The starting design was a 69-residue minibinder against an RNase H type-1 domain-containing protein from the bacterial candidate phyla.

Target: MSSPSKVTMYVDGSSRGNPGPAGIGIVIFADDDEIHPIEEISKYIGITTNNVAEYEAIIHALKWIIANDAAHATIKLDSELAYKQITGTYRIKSPRIAPQLKRINTLKNQIKDVLLVQIPRTGNKLANRLAQRASKKVQVKHHKFDQQQLLEQ

Starting binder: EEYEFLNDEIRELIRELRELGYNVSLLGASPESRELYERELRELLEEARRRKRRNENDEDDEEEEEEEE

Co-folded model of the target and the binder:
């Protein structure tokens, strides 16, 4: 499959609870075709907060751009907070987010051209659904911790 | 330095998009891509205007809220 010259990526991160089981969703379109995605990603990322999940989705998208050598990319997201933190409008004081922001800055320095767009949530429904689906794929069973502990009281 | 790739037309497109609730930033832009960015921003602005017209004429906003239960 030939590498696309331009990609458009819709990204979202979601958790069930804050923190809670979390997933990312990414929908990738090539060139000017926003009808037939070339890839959809729905991936569980562990227990974390919604904001961390948003950053992980962006990190995954940047890694995809590098791995596929995409010359031009547009990343569309619906989180105003993540957008403003990444673009430097808000100063980051949270120790939880600062490492992820550093990762994003490192990755974007390896990419020639990236357009970051914050869009309305209603325009990001498929990515949101993929993220939520990923957060739900984990069966949160109690570890079979231990009928034995209960009996031994 | 990267801001010097922006001409007045791109800045105007970004301003118009922001008024419609779309925030846009160029993260590492090269001068060779100026025409691509301008076209991308114009297409995004048309989408934003189309969405605004739909919202003003469309009264089933609840349908979008019902998707997530």
């Amino acid at each position: 499959m030939s590498s696309p010259s331009k990609v458009t990526m819709y990204v979202d991160g979601s958790s069930r609870g804050n923190p809670g089981p979390a997933g990312i969703g990414i929908v990738i379109f090539a060139d000017d075709d926003e009808i037939h995605p070339i890839e959809e990603i729905s991936k569980y990322i562990g227990i974390t907060t919604n904001n961390v999940a948003e950053y992980e989705a962006i990190i995954h998208a940047l890694k995809w751009i590098i791995a596929n050598d995409a010359a031009h990319a547009t990343i569309k997201l619906d989180s105003e907070l993540a957008y403003k933190q990444i673009t430097g409008t808000y100063r980051i004081k949270s120790p939880r987010i600062a490492p992820q922001l550093k990762r994003i800055n490192t990755l974007k320095n390896q990419i020639k051209d990236v357009l970051l767009v914050q869009i309305p949530r209603t325009g990001n429904k498929l990515a949101n659904r993929l993220a939520q689906r990923a957060s739900k794929k984990v069966q949160v069973k109690h570890h079979k911790f231990d009928q034995q502990q209960l009996l031994e009281q | 330095e990267e801001y010097e790739f922006l001409n007045d037309e791109i800045r105007e497109l970004i301003r118009e998009l922001r008024e419609l609730g779309y925030n846009v930033s160029l993260l590492g832009a090269s001068p060779e891509s100026r025409e691509l960015y301008e076209r991308e921003l114009r297409e995004l602005l048309e989408e934003a205007r189309r969405r605004k017209r739909r919202n003003e004429n469309d009264e089933d906003d609840e349908e979008e809220e019902e998707e997530e239960e």

The binder laid its strand, N23 to L27, alongside target residues V114 to Q118, pairing backbone to backbone and also meeting Y83 on a target helix. The loops at either end reached target I119, P120 and D113. The binder's second helix ran across target H72, T74 and V117 and formed salt bridges with K6 and D32. All the structures and binding effects here came from computation rather than measurement. Each design was made from the best one so far, the baseline, and compared with it.

## Design 1: V24S+L26G+A29L

Binder V24 lay against target L115 and V117, with a backbone hydrogen bond to Y83. L26 also rested on L115, while A29 only grazed K112 and D113. The triple mutant was less likely to bind, by the model, and could not be placed reliably on the target. Stripping two hydrophobic side chains from the strand is a plausible cause, but A29L may have contributed.

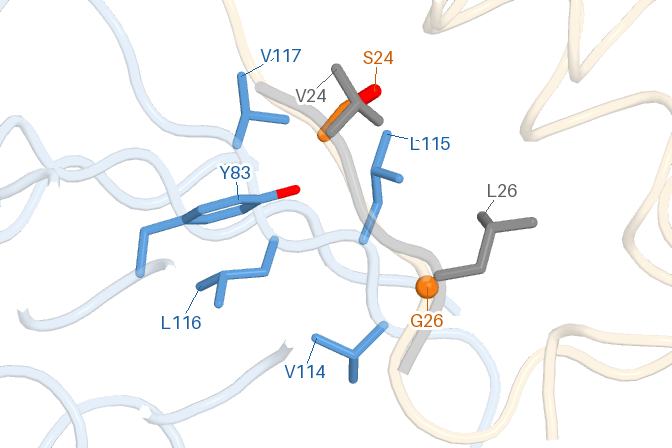
V24S and L26G near target Y83 and V114 to V117, with old side chains in gray, new ones in orange and target residues in blue. In every panel, a dashed line is a polar contact in that particular model; the description keeps to bonds found in a majority of the models.

## Design 2: S25F

Binder S25 hydrogen-bonded to target Y83 through both side chain and backbone, and paired with the backbone of L116. Predicted affinity was lower with phenylalanine. The ring lay against Y83 and T87 and the pairing survived, but the bonds to Y83 disappeared. A small polar residue seems to suit this spot better than added hydrophobic surface.

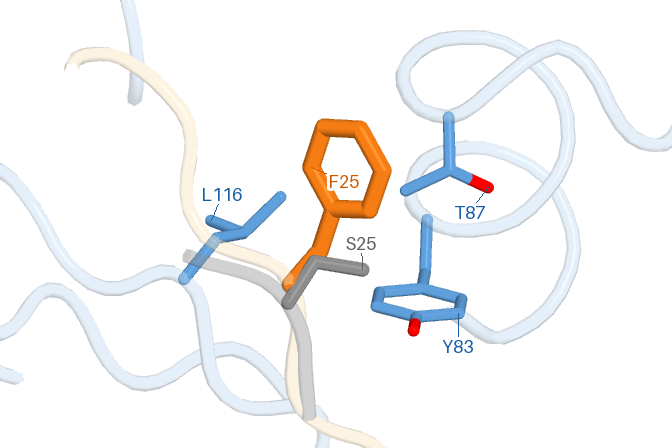
S25F with target Y83, T87 and L116.

## Design 3: Y22S+Y37R+L41K

On the binder, Y22 sat against target I119 and P120, Y37 leaned on and hydrogen-bonded to D113, and L41 brushed L115. Together the mutations were predicted to be strongly deleterious, and no dependable bound structure emerged. Losing two aromatic rings and bringing charge near L115 could each have played a part.

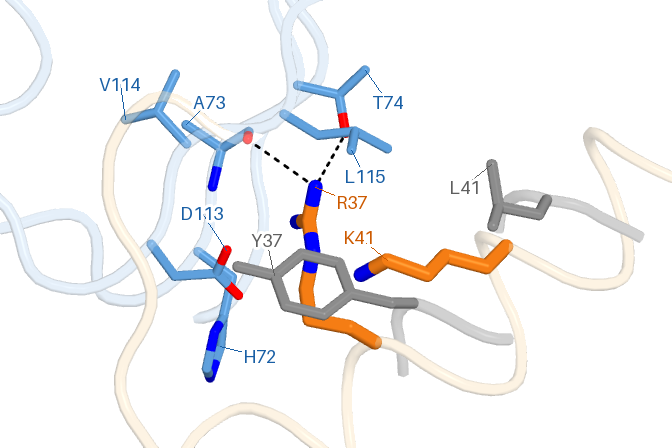
Y37R and L41K with target H72 to T74 and D113 to L115.

## Design 4: E2L+Y22W+R51A

Binder E2 had no lasting contact with the target, Y22 covered I119 and P120, and R51 just reached T122 and G123. This combination had higher predicted affinity and became the baseline.

W22 kept the tyrosine's partners and added V117, while L2 and A51 stayed clear of the target. Elsewhere, binder E47 gained a hydrogen bond to target Y10, though V24 lost L115 and L44 lost V117. A larger ring covering more of this hydrophobic patch is an attractive explanation, but Y22W was never tested alone.

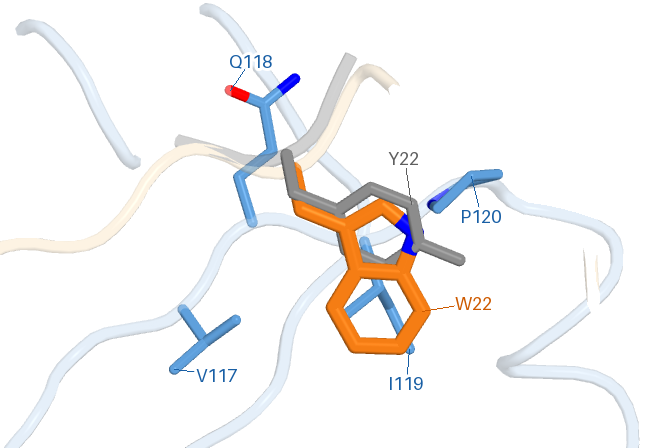
Y22W with target V117, Q118, I119 and P120.

## Design 5: L26I

Binder L26 rested on target L115. The switch to its isomer was predicted to be beneficial and was carried forward. I26 met the same leucine and binder V24 regained its contact there, although Y37 lost its hydrogen bond to target D113. Isoleucine's beta-branched side chain favors strand geometry, which may have steadied the paired segment.

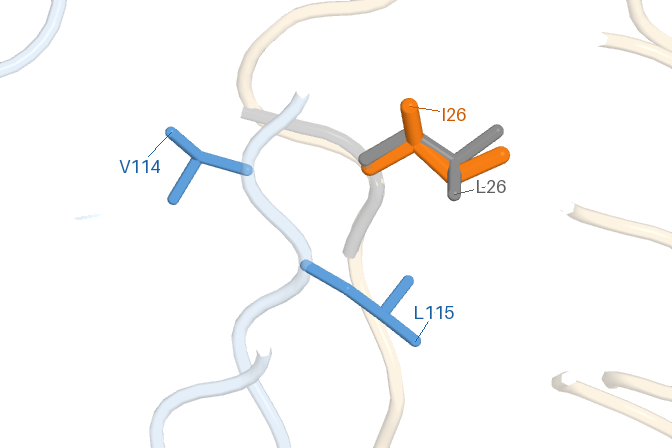
L26I with target V114 and L115.

## Design 6: N23D+L36A

Binder N23 lay against target Y83 and hydrogen-bonded to Q118 through backbone and side chain, while L36 leaned on H72. The pair was expected to hurt, and the baseline stood. D23 kept the backbone pairing but lost the side-chain bond, and A36 no longer reached H72. Either loss could account for the result.

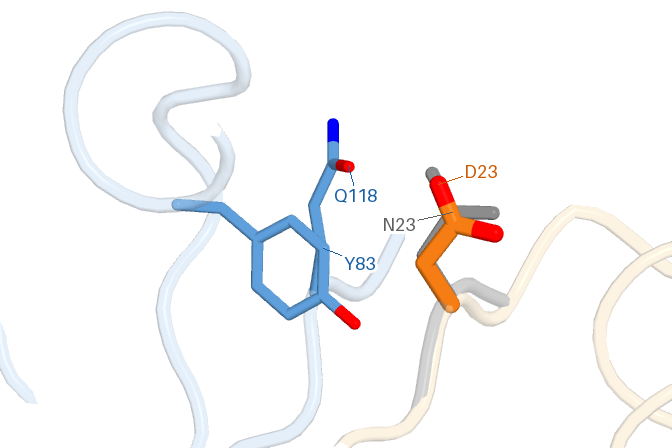
N23D with target Y83 and Q118.

## Design 7: E1Q

E1, at the binder's N terminus, made no persistent target contact. Removing its charge was predicted to be neutral, so the baseline stayed. Q1 was just as uninvolved, as one might expect this far from the interface.

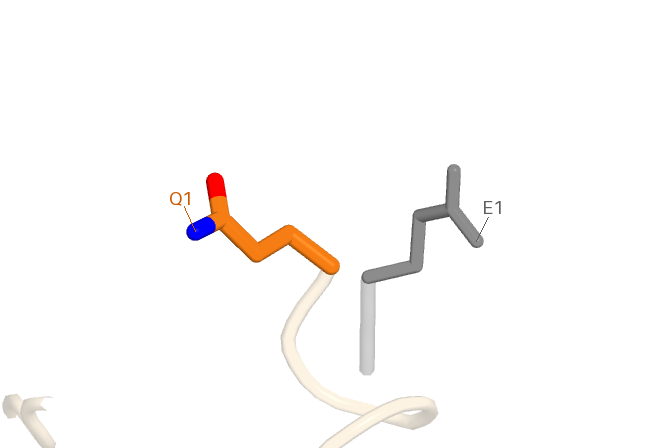
E1Q, with no target residue close enough to be drawn.

## Design 8: N23V+Y37S

Binder N23 offered its amide to target Q118. Y37 by now lay across H72, D113 and L115 and hydrogen-bonded to the V114 backbone. Predicted affinity came out lower for the double mutant.

V23 lost the side-chain bond, S37 fell out of contact, and the binder settled differently. It picked up contacts with target K76, I86 and I111, but binder G28 and S30 lost backbone bonds to V114 and D113. The tyrosine may help hold that end of the strand in place, though the two mutations were not separated.

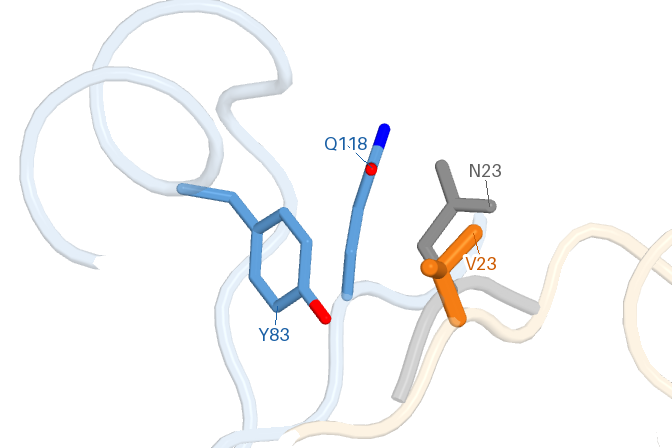
N23V with target Y83 and Q118.

## Design 9: I26M+L27V+A29F

Binder I26 touched target L115, L27 nestled among K108, V114 and L116, and A29 skimmed K112 and D113. By the model, this design was less likely to bind. M26 still met L115 and F29 made a backbone bond to K112, but the shorter V27 missed K108, and binder E40 lost its bond to target T74. Reduced reach at 27, lost branching at 26 and bulk at 29 are all candidate causes.

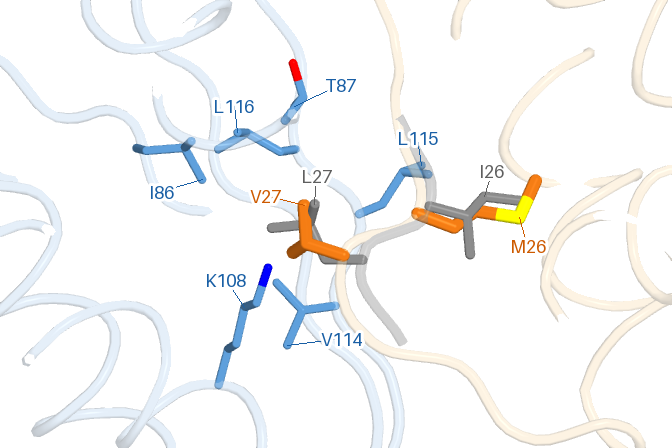
L27V and I26M with target I86, T87, K108 and V114 to L116.

## Design 10: R39E

Binder R39 formed a salt bridge with target D32. Reversing the charge was predicted to be deleterious. E39 found no regular partner, and an acid probably suits this acidic target loop poorly, especially with binder E43 already nearby.

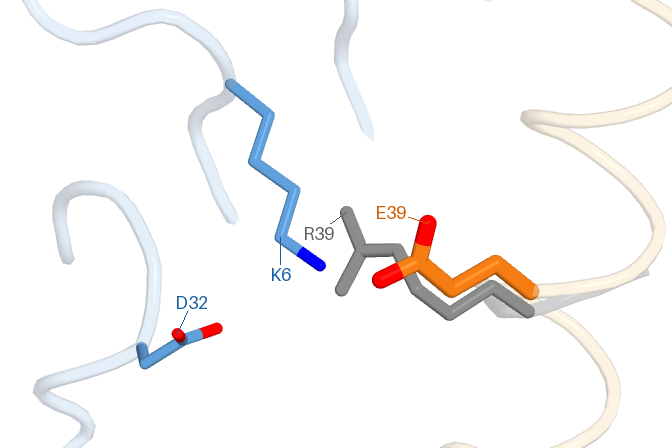
R39E with target K6 and D32.

## Design 11: N23L

This single mutation replaced the binder asparagine that lay on target Y83 and hydrogen-bonded to Q118. It lowered predicted affinity. Leucine touched both residues and kept the backbone pairing, but could not make the side-chain bond. Binder V24 also slipped off target L115, and E40 off T74. Aspartate, valine and leucine had all lost the same bond to Q118, suggesting that the amide itself mattered.

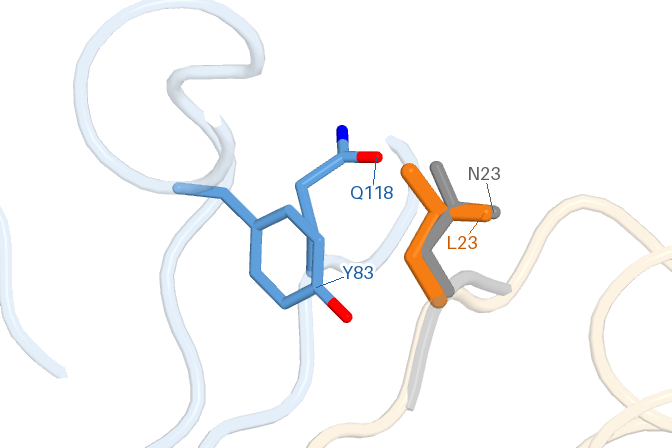
N23L with target Y83 and Q118.

## Design 12: A29L

Binder A29, in the loop after the strand, had only glancing contact with target K112 and D113. Leucine here was expected to hurt badly. L29 itself merely brushed K112. Binder Y37 regained its bond to target D113, but S30 lost one to that residue, V24 left L115 and E40 left T74. The local contacts do not explain so large an effect; perhaps the loop's shape depends on a small residue.

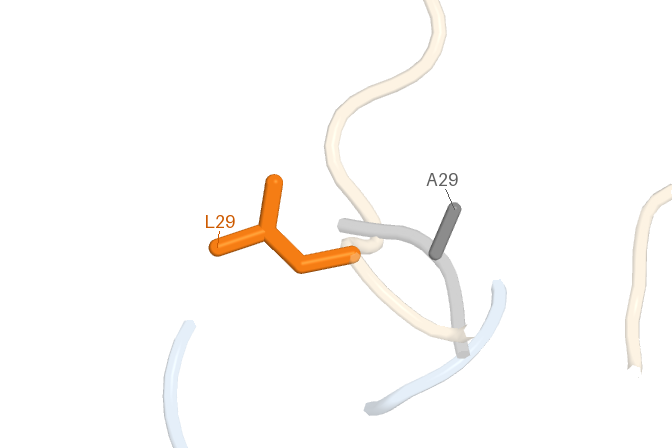
A29L, with the old binder laid onto the new pose and no target residue close enough to be drawn.

## Design 13: G28Y+A29E+Y37W

Binder G28 paired with the backbone of target V114, A29 hovered by K112 and D113, and Y37 spanned H72, D113 and L115. Predicted affinity was far lower. Y28 lay against K112 without the V114 pairing, and E29 made little contact. W37 met D113, V114 and L115 but gave up H72 and the bond to the V114 backbone. Crowding at the strand's end is plausible, though no single mutation can be blamed.

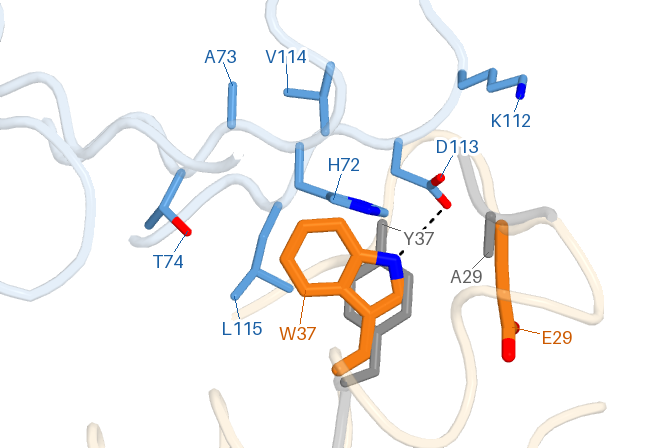
Y37W and A29E with target H72 to T74 and K112 to L115.

## Design 14: A29K+L36A+Y37E

Binder A29 sat at the fringe of target K112 and D113, while L36 and Y37 shared H72, with the tyrosine extending to D113 and L115. The model made this design much less likely to bind.

K29 touched K112 and bonded to the D113 backbone, but A36 and E37 both lost the target. The binder moved, breaking the backbone bonds from G28 and S30 and bringing its E40 near the like-charged target D113. The shift resembled that in design 8, again hinting that Y37 anchors the helix.

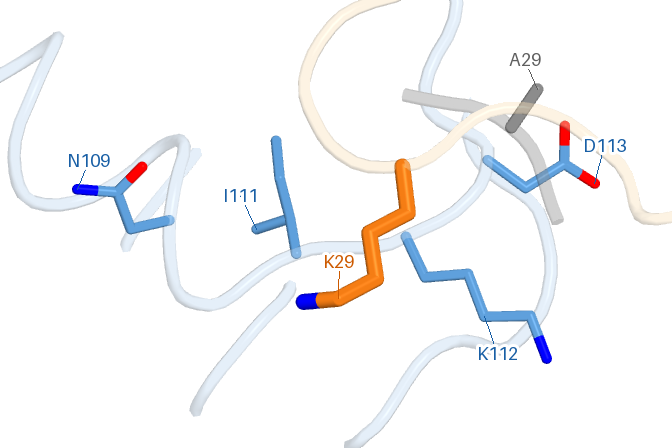
A29K with target N109, I111, K112 and D113.

## Design 15: E1Q+G28S

Binder E1 was away from the interface, and G28 engaged target V114 through backbone alone. The two mutations were expected to help, and both entered the baseline.

S28 kept the pairing and added hydrogen bonds to the backbone of I111, K112 and V114. Binder L27 now reached target I86, and S30 paired with K112. Since E1Q alone had been neutral, the credit probably belongs to serine, whose small hydroxyl-bearing side chain can satisfy exposed backbone groups where the target's loop enters its strand.

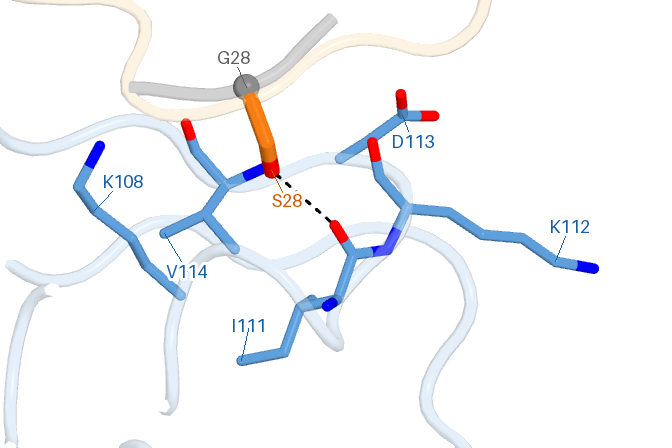
G28S with target K108 and I111 to V114.

## Design 16: L44F

Binder L44 was only lightly in touch with target K76, L115 and V117. Phenylalanine lowered predicted affinity and was not kept. The ring settled against T74 and K76, but binder V24 lost target L115 and L27 lost I86. Extra bulk under the helix may have nudged the strand out of its best fit.

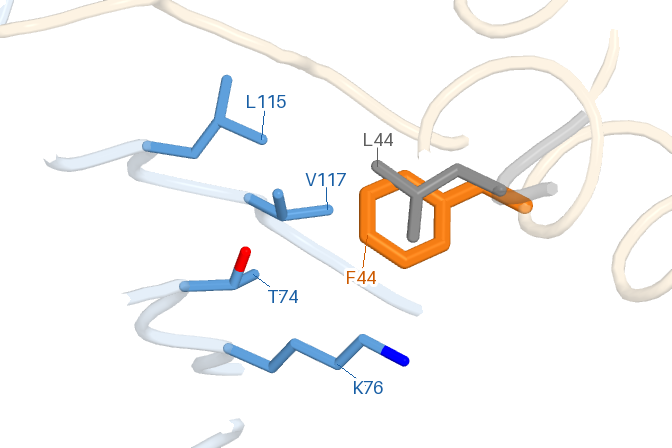
L44F with target T74, K76, L115 and V117.

## Design 17: S25W+S28Y+L36N

Binder S25 sat against target Y83 and T87, S28 bonded to the backbone of I111, K112 and V114, and L36 rested on H72. This set was predicted to be highly deleterious.

W25 touched Y83, T87 and L116 but lost the backbone bond to Y83, and N36 hydrogen-bonded to H72. Y28 kept the V114 pairing yet traded serine's side-chain bonds for contact with K112, while binder L27 came away from target I86 and K108. As in designs 2 and 13, large rings seemed ill-suited to these strand positions, although their individual shares here are unknown.

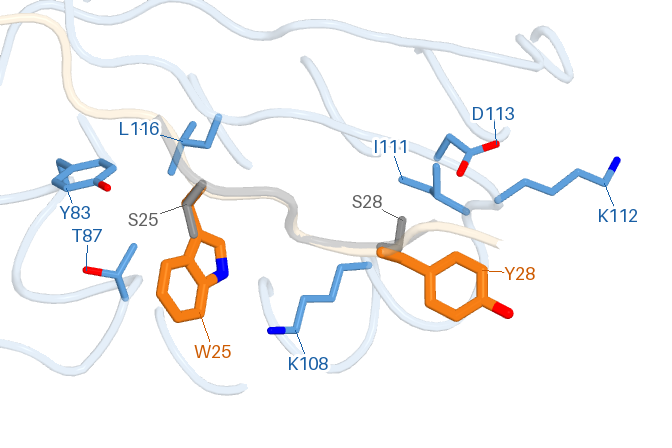
S25W and S28Y with target Y83, T87, K108, I111 to D113 and L116.

## Design 18: Y37K

Binder Y37 covered target H72, D113 and L115 and bonded to the V114 backbone. With lysine, the design was less likely to bind, by the model. K37 formed a salt bridge with D113 and still touched L115, but lost H72 and V114. Binder L27, S30 and E40 also lost interactions with target I86, D113 and K6, respectively. An exposed charge pair apparently could not replace the ring and its hydroxyl.

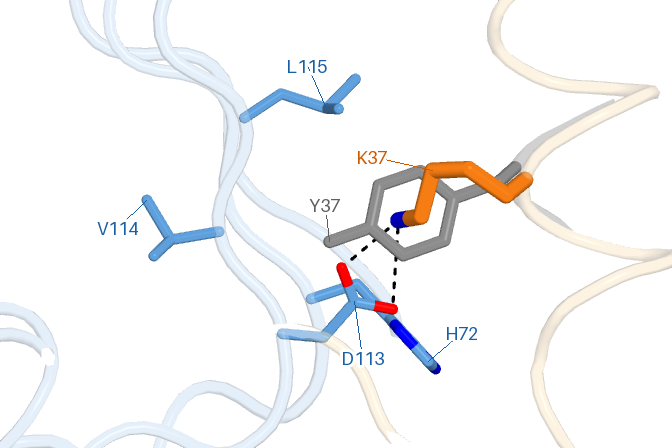
Y37K with target H72, D113, V114 and L115.

## Design 19: I26Y

Binder I26 lay against target L115. Tyrosine was expected to hurt. It retained that contact, but binder Y37 switched its hydrogen bond from the V114 backbone to D113, and S30 and S33 lost bonds to target K112 and D113. The larger side chain probably disturbed its neighbors.

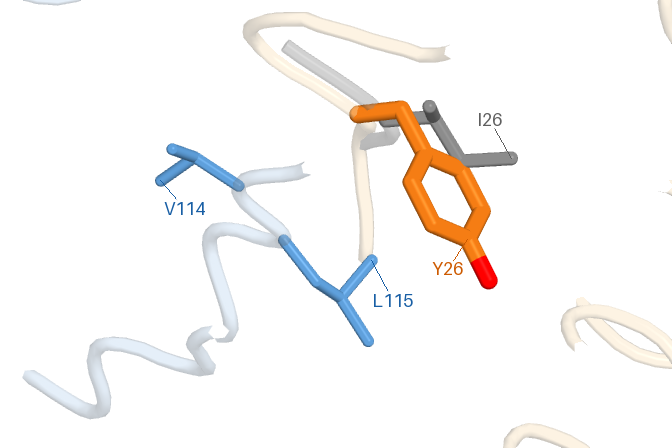
I26Y with target V114 and L115.

## What the target wants

The best binder was design 15, carrying E1Q+E2L+Y22W+L26I+G28S+R51A. Its predicted affinity was far higher than the starting design's, and its interface was modelled with confidence.

Final binder: QLYEFLNDEIRELIRELRELGWNVSILSASPESRELYERELRELLEEARRAKRRNENDEDDEEEEEEEE

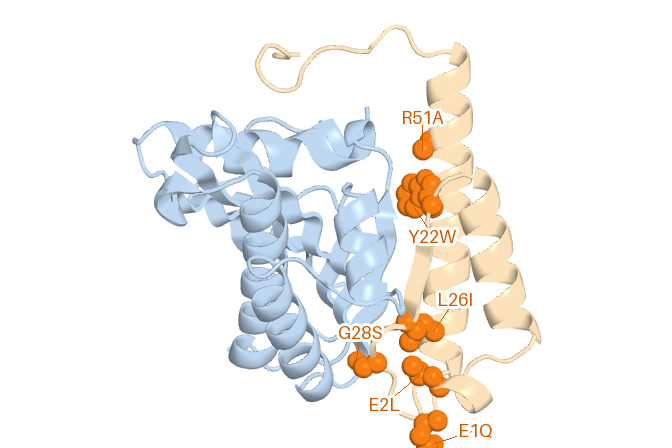
The final complex, with the target in pale blue, the binder in pale orange and side chains that differ from the start as orange spheres.

The predictions favor a binder strand paired with target V114 to Q118, with side chains closely matched to their surroundings. On the binder, that means an aromatic at 22 over target V117, I119 and P120, with tryptophan in the best design, and asparagine at 23 for Q118. Compact hydrophobic residues, V24 and I26, cover L115, while L27 reaches toward I86 and K108. Serine suits both 25, beside Y83, and 28, where it bonds to the backbone around K112. Position 29 fared best as alanine.

On the binder's helix, the predictions favor tyrosine at 37, spanning target H72, D113 and L115, with L36 beside it, and leucine over phenylalanine at 44. At the rim, binder E40 and E43 meet target K6, and E47 meets K76. Arginine was preferred to glutamate at 39, near D32, although that salt bridge was not a feature of the final model.

The changes to avoid, by these predictions, are large rings at binder positions 25, 26 and 28, bigger residues at 29, and loss of N23 or Y37. Several such mutations made new contacts of their own, yet predicted affinity fell as the hydrogen bonds and packing around the paired strand gave way.